Redesigning a minibinder for an Activator of Hsp90 ATPase homologue

The target is the Activator of Hsp90 ATPase homologue 1/2-like C-terminal domain-containing protein from Acidimicrobiales.

Target sequence: MSTFPSTPTGRVVTTGAGARLVIERTFKASIEDVWASLTEPDRLARWYGTLVGAARPGETVMVTMTAEEDAVAEPARILACDPPHRFVVEVGVQDPPWHLSVDLVETEGVTTMTFVQTLTDDVDVSDVGPGWEFYADRLTAALSGGVMPDWDADGYLDELSPHYARQRP

Starting binder sequence: LIEKLTDEEKVVLLIYFARRLDDPEMKELYKEAREEVKKVLTKEELDYLLEKYKPIVERYERENQ

The predicted pose of the binder on its target:
Amino acid sequence: MSTFPSTPTGRVVTTGAGARLVIERTFKASIEDVWASLTEPDRLARWYGTLVGAARPGETVMVTMTAEEDAVAEPARILACDPPHRFVVEVGVQDPPWHLSVDLVETEGVTTMTFVQTLTDDVDVSDVGPGWEFYADRLTAALSGGVMPDWDADGYLDELSPHYARQRP
Amino acid sequence: LIEKLTDEEKVVLLIYFARRLDDPEMKELYKEAREEVKKVLTKEELDYLLEKYKPIVERYERENQ
Repeated sequence: MSTFPSTPTGRVVTTGAGARLVIERTFKASIEDVWASLTEPDRLARWYGTLVGAARPGETVMVTMTAEEDAVAEPARILACDPPHRFVVEVGVQDPPWHLSVDLVETEGVTTMTFVQTLTDDVDVSDVGPGWEFYADRLTAALSGGVMPDWDADGYLDELSPHYARQRP
Repeated sequence: LIEKLTDEEKVVLLIYFARRLDDPEMKELYKEAREEVKKVLTKEELDYLLEKYKPIVERYERENQ
């Protein structure tokens, strides 16, 4: 019945600039529809959480990941926003903050999203990787009107942590 | 100090500090305000107050730049 978790697409890429988590996903949806799901408060609420504020470069929005019981609003500073193709944000108040980017490309009604998180010493990719795969599956469900995955019942951490653990930089 | 403010005042300060996180002192004050807010507001109440007050704080700061 449930096909969750999706086969993980995420990988750790290491270059002279450091290590990054890269997750690519495709959606049978227009780039405008995917962009709206990533940036508009009423769309984000379907799968990710609450967004308060205007997503413009230099502005800070407040984001609460509502699927998580203990989540509180976190600041996300918008470093770049080029609709409908790209945004870059810094999230949280830890040092350094999480640096995240999203790029969208559409070909013939299929949109490819490339998500990138910079990996620093304080970030365990075997924790964040399964987490982002979970939210990517939630985004797919929101775009298709499908059933949402459940973090615990679908076993995201146990099923996906080994995939990411063997890729630690 | 922050703990003695009304719930709304705490949220206004949270927004004020969130807009200045490149300043280490403001970042520490943000963390303090967040802990005080967590003590008194649910996640839903905080989101409501953020929605209400963030545009107001942003407008004030644009007009006073």

Every structure and binding outcome here is predicted by computation, and none is measured.

Is there any binding penalty from K31R and K54F, given that binder Lys31 rests on target Val93, while binder Lys54 lies across target Val52, Gly53 and Met62 and hydrogen-bonds to the Thr60 backbone? None; predicted binding improves greatly, and this mutant becomes the current lead. Arg31 keeps the contact with target Val93, hydrogen-bonds to its backbone and forms a salt bridge with Asp95. Phe54 covers the same patch as the lysine, without the hydrogen bond. Arginine's branched tip probably suits the target's acidic loop, and an aromatic ring its nonpolar patch, but the two replacements share the credit.

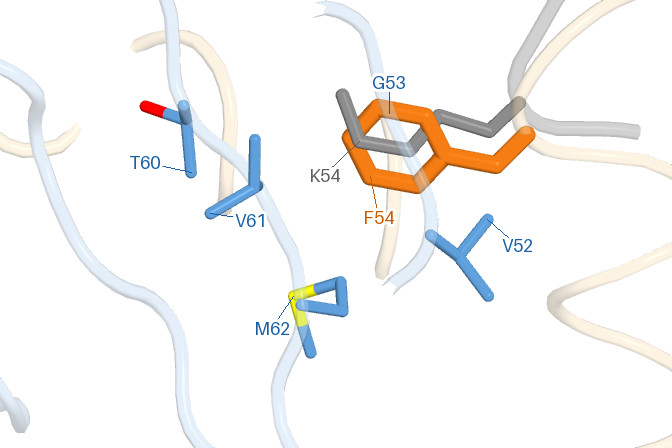
K54F beside target Val52, Gly53 and Met62, with the old side chain gray, the new one orange and target residues blue. These views use one predicted model apiece and draw its polar contacts as dashes; the text goes by what most predictions agree on, which may be fewer bonds.

Binder Arg34 forms a salt bridge with target Glu74, binder Leu46 has no steady partner, and binder Pro55 grazes target Val52. Does binding survive R34Q, L46I and P55E intact? No, it is predicted to weaken sharply, and no reliable bound arrangement emerges. Losing the salt bridge or putting a charge near valine could be responsible.

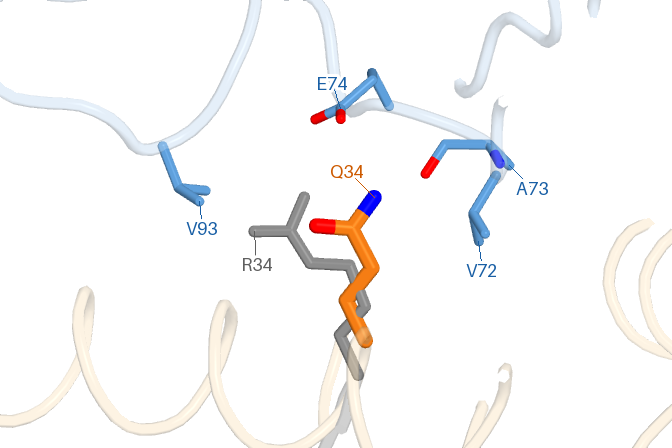
R34Q, overlaid on the lead's pose, near target Glu74 and Val93.

Binder Ala18 makes a backbone hydrogen bond to target Thr60. Binder Glu58 touches target Gly53, bonds to the Ala54 backbone and sits near the like-charged Glu59. Would you say the binder attaches better after A18N and E58Q? No, it is predicted to attach far less well and cannot be placed with confidence. Any relief of charge repulsion seems outweighed, perhaps because asparagine crowds the space around position 18.

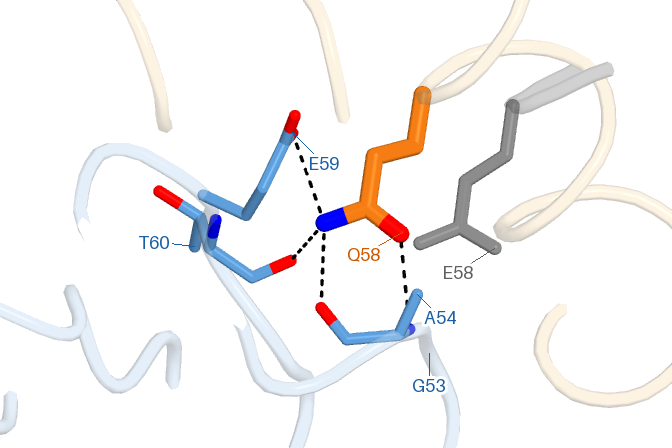
E58Q beside target Gly53, Ala54 and Glu59.

How would you rate Y30D and F54K, which replace the binder's tyrosine on target Pro75 and Val93 and its phenylalanine on target Val52, Gly53 and Met62? Very harmful, most likely, and the modelling finds no convincing complex. Both replacements trade a ring for a charge against nonpolar surface, where shedding water is probably costly.

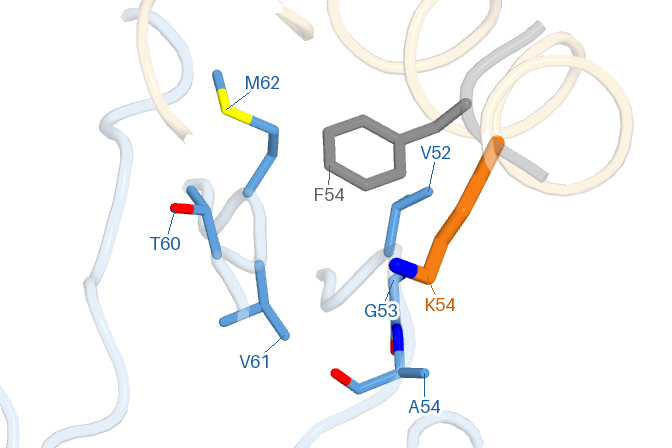
F54K, overlaid on the lead's pose, near target Val52, Gly53 and Met62.

Binder Ala18 bonds through its backbone to target Thr60, while binder Lys43 bonds to the target's Glu68 backbone and touches Ala71. Would a mutant with A18F and K43D lose grip? Yes, its predicted grip loosens greatly, leaving its position uncertain. Phenylalanine may be too bulky here, and aspartate cannot donate lysine's hydrogen bond.

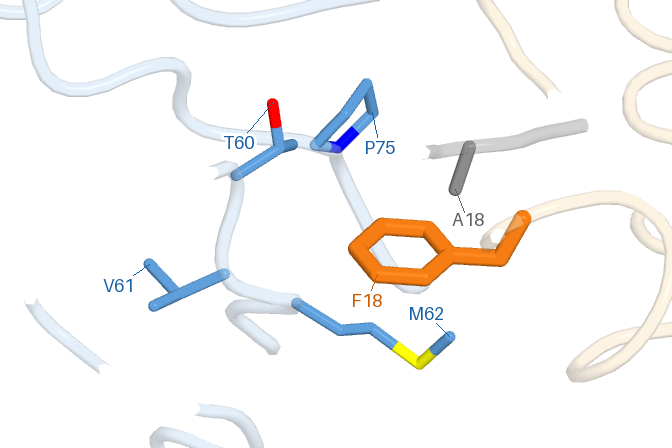
A18F beside target Thr60, Met62 and Pro75.

What happens with Y30M, R34Q and P55E, which alter the binder's ring on target Pro75 and Val93, its salt bridge to Glu74 and its light touch on Val52? Predicted binding gets much weaker, with no dependable pose. R34Q and P55E have now fared badly together twice, which casts suspicion on the pair without separating them.

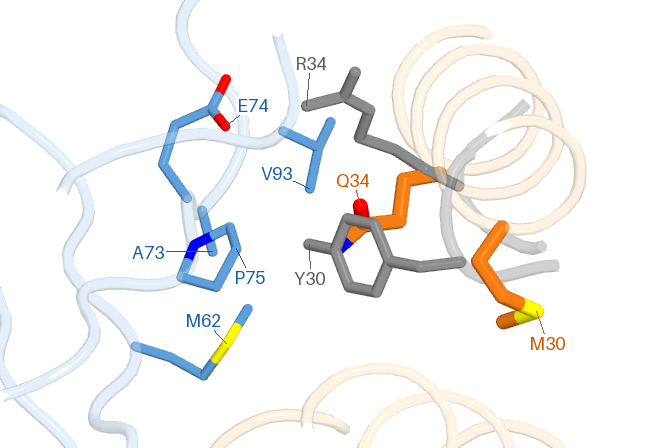
Y30M and R34Q, overlaid on the lead's pose, near target Glu74, Pro75 and Val93.

Leu21, in a binder loop, rests against target Pro75 and Val93, while binder Leu46 has no regular contact. Do L21W and L46V carry a binding penalty? Yes, a penalty is predicted. Trp21 spreads over target Pro75 to Arg77, Glu90 to Gly92, and Pro97, while Val46 brushes target Val72. Binder Asp22 gains a salt bridge to target Arg77, but the binder loses its bond to target Thr60 and its salt bridge to Glu59. The large ring may shift the binder, so that new contacts come at the expense of old ones.

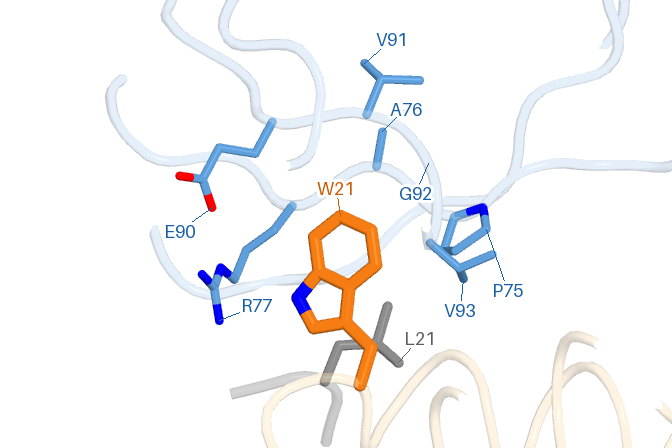
L21W beside target Pro75, Arg77, Gly92 and Val93.

Binder Ala18 and Asp47 hydrogen-bond to target Thr60 and Thr64 respectively, and binder Leu46 remains unengaged. Does binding come through A18K, L46W and D47S intact? No, the computed binding is much weaker, and the binder docks differently. Lys18 pairs with target Glu74 and touches Val93 and Gln94, Trp46 meets target Val72, and Ser47 meets target Ala73. The two larger side chains may not fit the earlier arrangement.

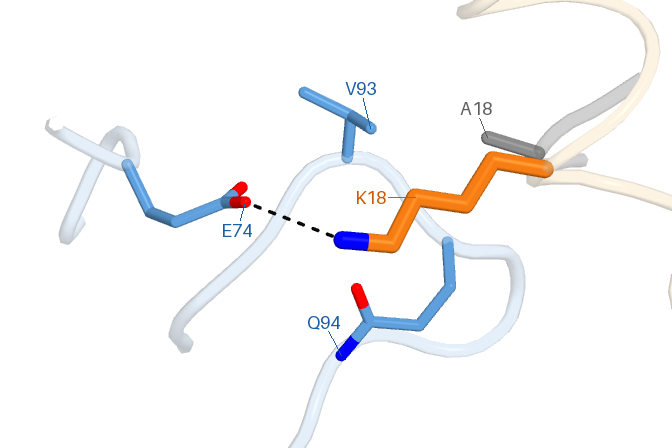
A18K near target Glu74, Val93 and Gln94, with the earlier binder overlaid on the mutant's pose.

Binder Arg34 pairs with target Glu74, and binder Lys38 has no lasting contact. Does the binder attach better after R34I and K38R? No, it is predicted to attach about as before, so the current lead stays. Ile34 skims target Val72, and Arg38 rests against it. The Glu74 salt bridge therefore looks dispensable, though the new packing may be compensating.

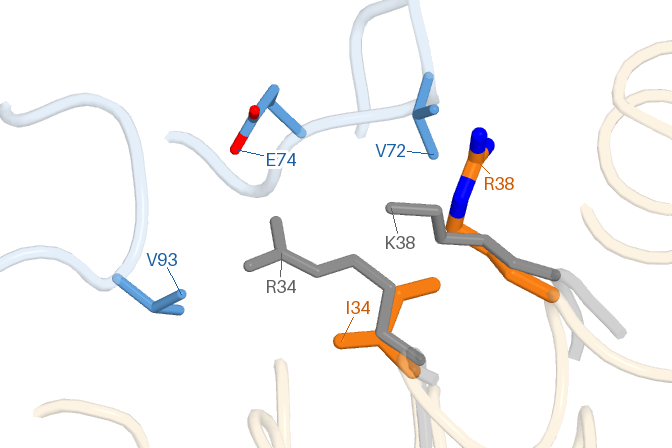
R34I and K38R beside target Val72, Glu74 and Val93.

Binder Arg31 holds target Val93 and Asp95, while binder Glu58 contacts target Gly53 and Ala54. How would you rate R31E and E58Y? Harmful, according to the prediction. Glu31 still touches target Val93 but loses the hydrogen bond and salt bridge, and Tyr58 exchanges its old contacts for a hydrogen bond to target Arg56. Placing a negative charge near target Asp95 is a plausible cause.

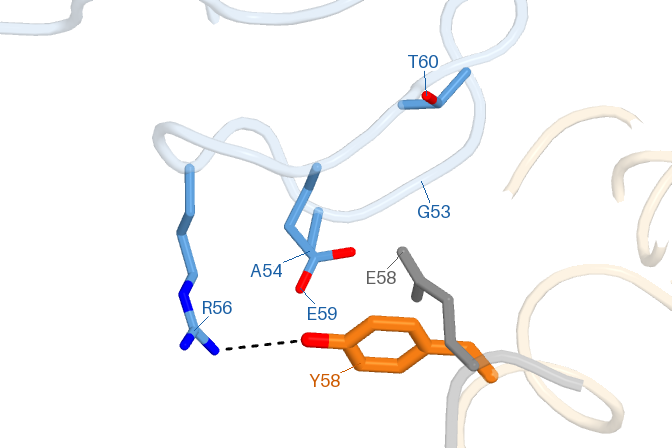
E58Y beside target Ala54, Arg56 and Glu59.

Binder Tyr30 lies on target Pro75 and Val93, binder Ala33 has no steady contact, and binder Arg34 pairs with target Glu74. Would Y30M, A33V and R34Q loosen the binder's grip? No, its predicted grip tightens, and all three replacements join the current lead. Met30 reaches target Met62 as well as Pro75 and Val93, while Gln34 bonds to the target's Ala73 backbone and touches Val93. Binder Leu14 and Ala18 also settle on target Met62, although the links to target Thr60 and Glu59 fade. Flexible methionine may help this nonpolar cluster close up.

Y30M and R34Q fared badly alongside P55E, so either that replacement hurts, A33V helps, or both. Val33 has no steady target contact that would explain a benefit.

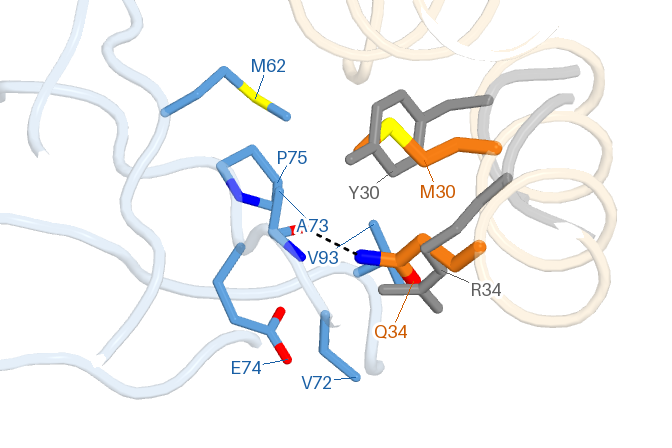
Y30M and R34Q beside target Met62, Ala73, Pro75 and Val93.

Binder Leu14 now touches target Met62, binder Arg19 just reaches target Glu59, and binder Lys27 lies on target Val93 and pairs with Asp95. What happens if we go with L14I, R19W and K27R? Modelled binding gets far weaker, and no trustworthy complex forms. Altered branching at position 14 or a bulky ring at 19 might disturb the fit of the first helix.

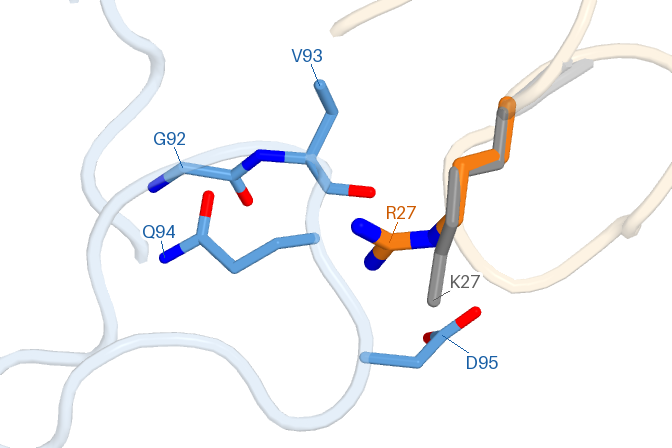
K27R, overlaid on the lead's pose, near target Val93 and Asp95.

Is there a penalty for R31F and E51D, when binder Arg31 bonds to target Val93 and Asp95 and binder Glu51 lies against target Thr50 and Val52? Yes, a large one is predicted. Phe31 still rests on target Val93 but can make neither polar link, and the shorter Asp51 hardly reaches target Val52. Nonpolar contact alone seems a poor substitute for arginine's bonds.

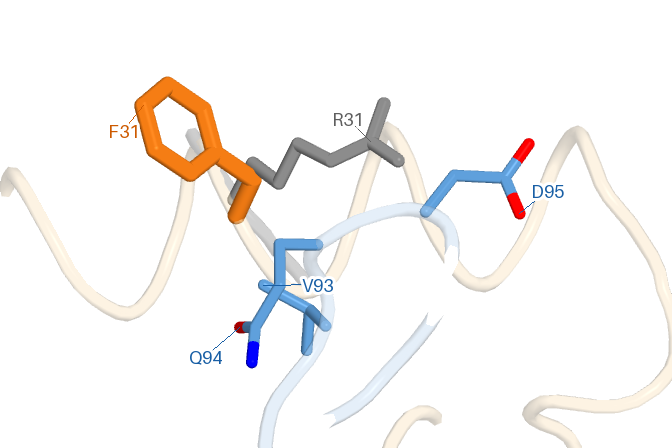
R31F beside target Val93, Gln94 and Asp95.

Does binding survive E51D and E58D, which shorten one binder glutamate lying on target Thr50 and Val52 and another near target Glu59? Yes, predicted binding is about the same, and the current lead is kept. Asp51 only grazes target Val52, and Asp58 has no steady contact. Since E51D is tolerated here, R31F is the likelier cause of the previous loss.

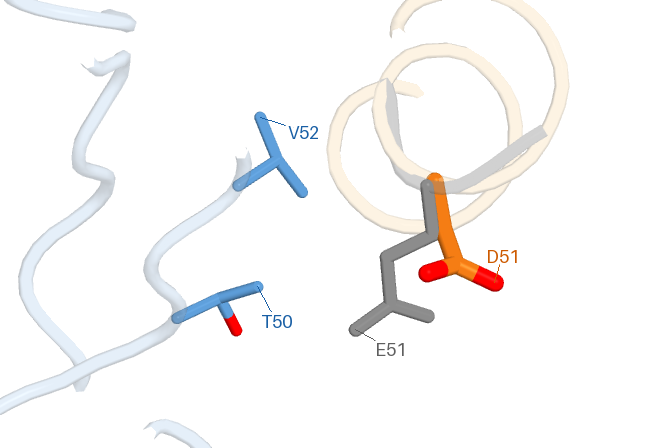
E51D beside target Thr50 and Val52.

Binder Arg31 holds target Val93 and Asp95, binder Leu46 now nestles against target Thr64 and Ala71 to Ala73, and binder Asp47 touches target Thr50 and bonds to Thr64. Is attachment better after R31K, L46Y and D47E? No, it is predicted to be far worse. Lys31 keeps the salt bridge but loses the backbone bond to target Val93. Tyr46 bonds to the target's Ala73 backbone but leaves Thr64 and Ala71, and Glu47 scarcely meets either threonine. Keeping a charge is apparently not enough when length and shape change.

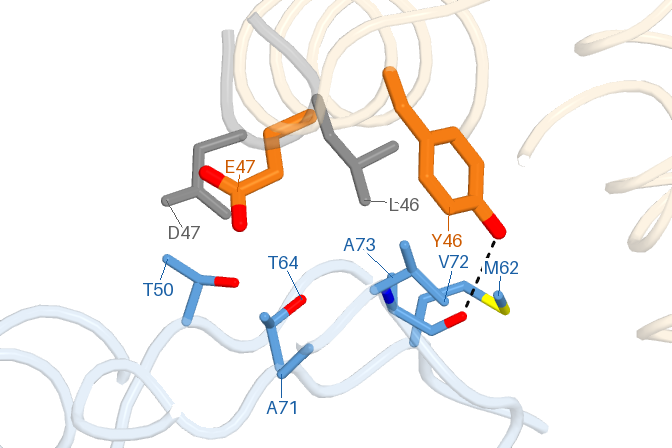
L46Y and D47E beside target Thr50, Thr64, Val72 and Ala73.

Binder Leu41 brushes target Ala71, binder Asp47 bonds to target Thr64, and binder Phe54 covers target Val52, Gly53 and Met62. How do L41R, D47P and F54Y rate? Very harmful to predicted binding, with no clear docking position. Proline removes the hydrogen-bonding side chain and may distort the third helix, so tyrosine's added hydroxyl cannot be judged separately.

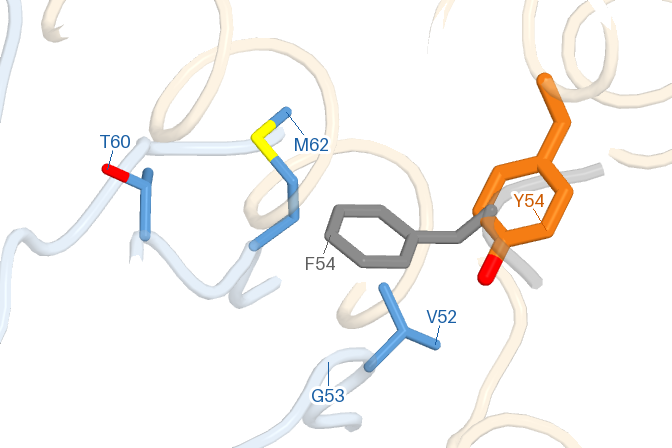
F54Y, overlaid on the lead's pose, near target Val52, Gly53 and Met62.

Binder Val37 and Leu41 both lightly touch target Ala71, and binder Phe54 sits on the target's Val52 and Met62 patch. Would V37E, L41R and F54L cost the binder its grip? Yes, the computed grip is much looser and the placement unreliable. Leucine may cover the patch less fully, and two new charges at nonpolar positions may unsettle the binder's fold.

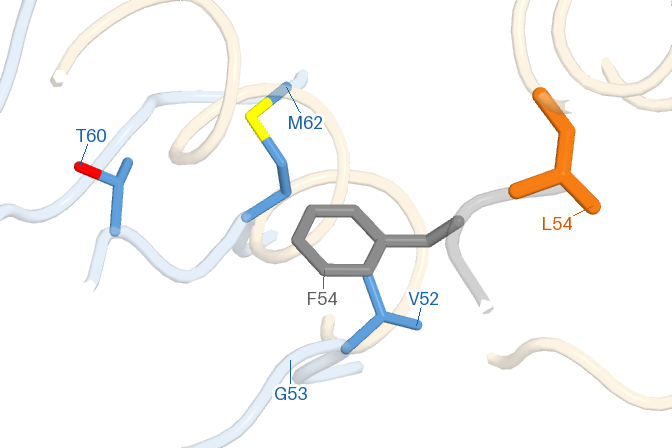
F54L, overlaid on the lead's pose, near target Val52, Gly53 and Met62.

What becomes of binding with A18N, V37L and K38E, where the old binder residues respectively touch target Met62, graze Ala71 and lie against Asp70? It is predicted to fall steeply, with no well-defined complex. Asparagine may sit poorly against methionine, and Glu38 probably repels the target's acidic loop from Glu68 to Asp70.

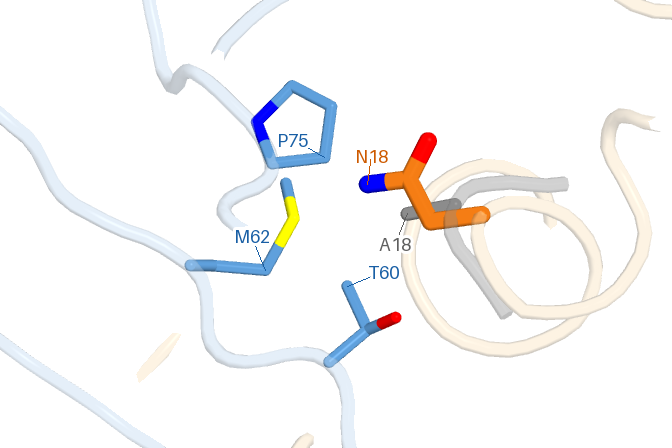
A18N, overlaid on the lead's pose, near target Thr60, Met62 and Pro75.

Binder Asp22 just reaches target Arg77, binder Met30 spans target Met62, Pro75 and Val93, and binder Glu51 lies on target Thr50 and Val52. Is there any penalty from D22Q, M30I and E51L? Yes, the predicted penalty is heavy, and the binder finds no credible position. Branched isoleucine may lack methionine's reach, though there are no reliable contacts to confirm this.

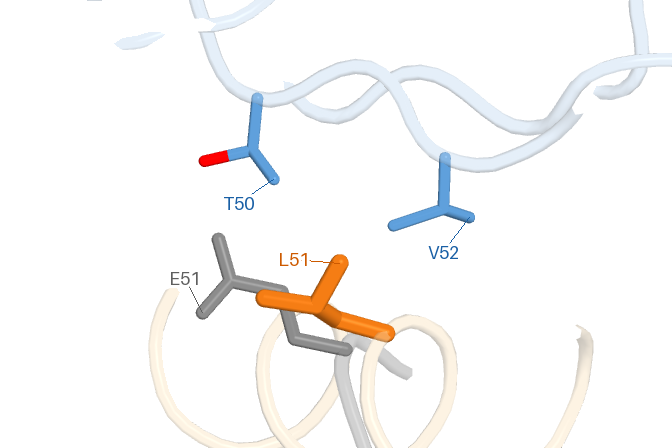
E51L, overlaid on the lead's pose, near target Thr50 and Val52.

The best design overall is the current lead, carrying Y30M, K31R, A33V, R34Q and K54F. It is predicted to bind far better than the starting binder, and its interface is modelled with confidence.

Final binder sequence: LIEKLTDEEKVVLLIYFARRLDDPEMKELMREVQEEVKKVLTKEELDYLLEKYFPIVERYERENQ

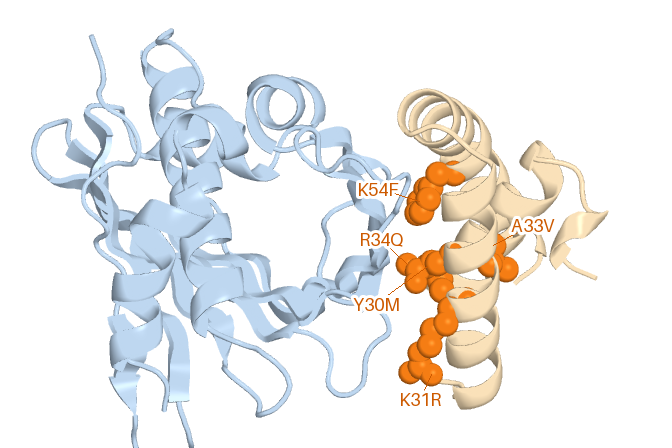
The whole final complex, with the target pale blue, the binder pale orange and the side chains that differ from the start as orange spheres.

The predictions favor a binder that covers the target's nonpolar surface around Met62. That means phenylalanine at binder position 54, also lying over target Val52 and Gly53, and methionine at 30, extending to target Pro75 and Val93, supported by binder Leu14, Ala18, Leu21 and Leu50. Around this center, they favor arginine at 31 for the target's Val93 backbone and Asp95, glutamine at 34 and lysine at 43 for further backbone hydrogen bonds, and leucine at 46 with a short aspartate at 47 against target Thr64. Binder positions 51 and 58 tolerate shorter acids.

Because the replacements come in groups, the warnings are tentative. The predictions disfavor enlarging binder Ala18, putting large rings at 21 or 46, giving up Arg31 or Phe54, and introducing proline at 47 or glutamate at 55. They also disfavor charge against the central nonpolar patch and acidic side chains at 31, 38 or 43, which face the target's own acidic loops.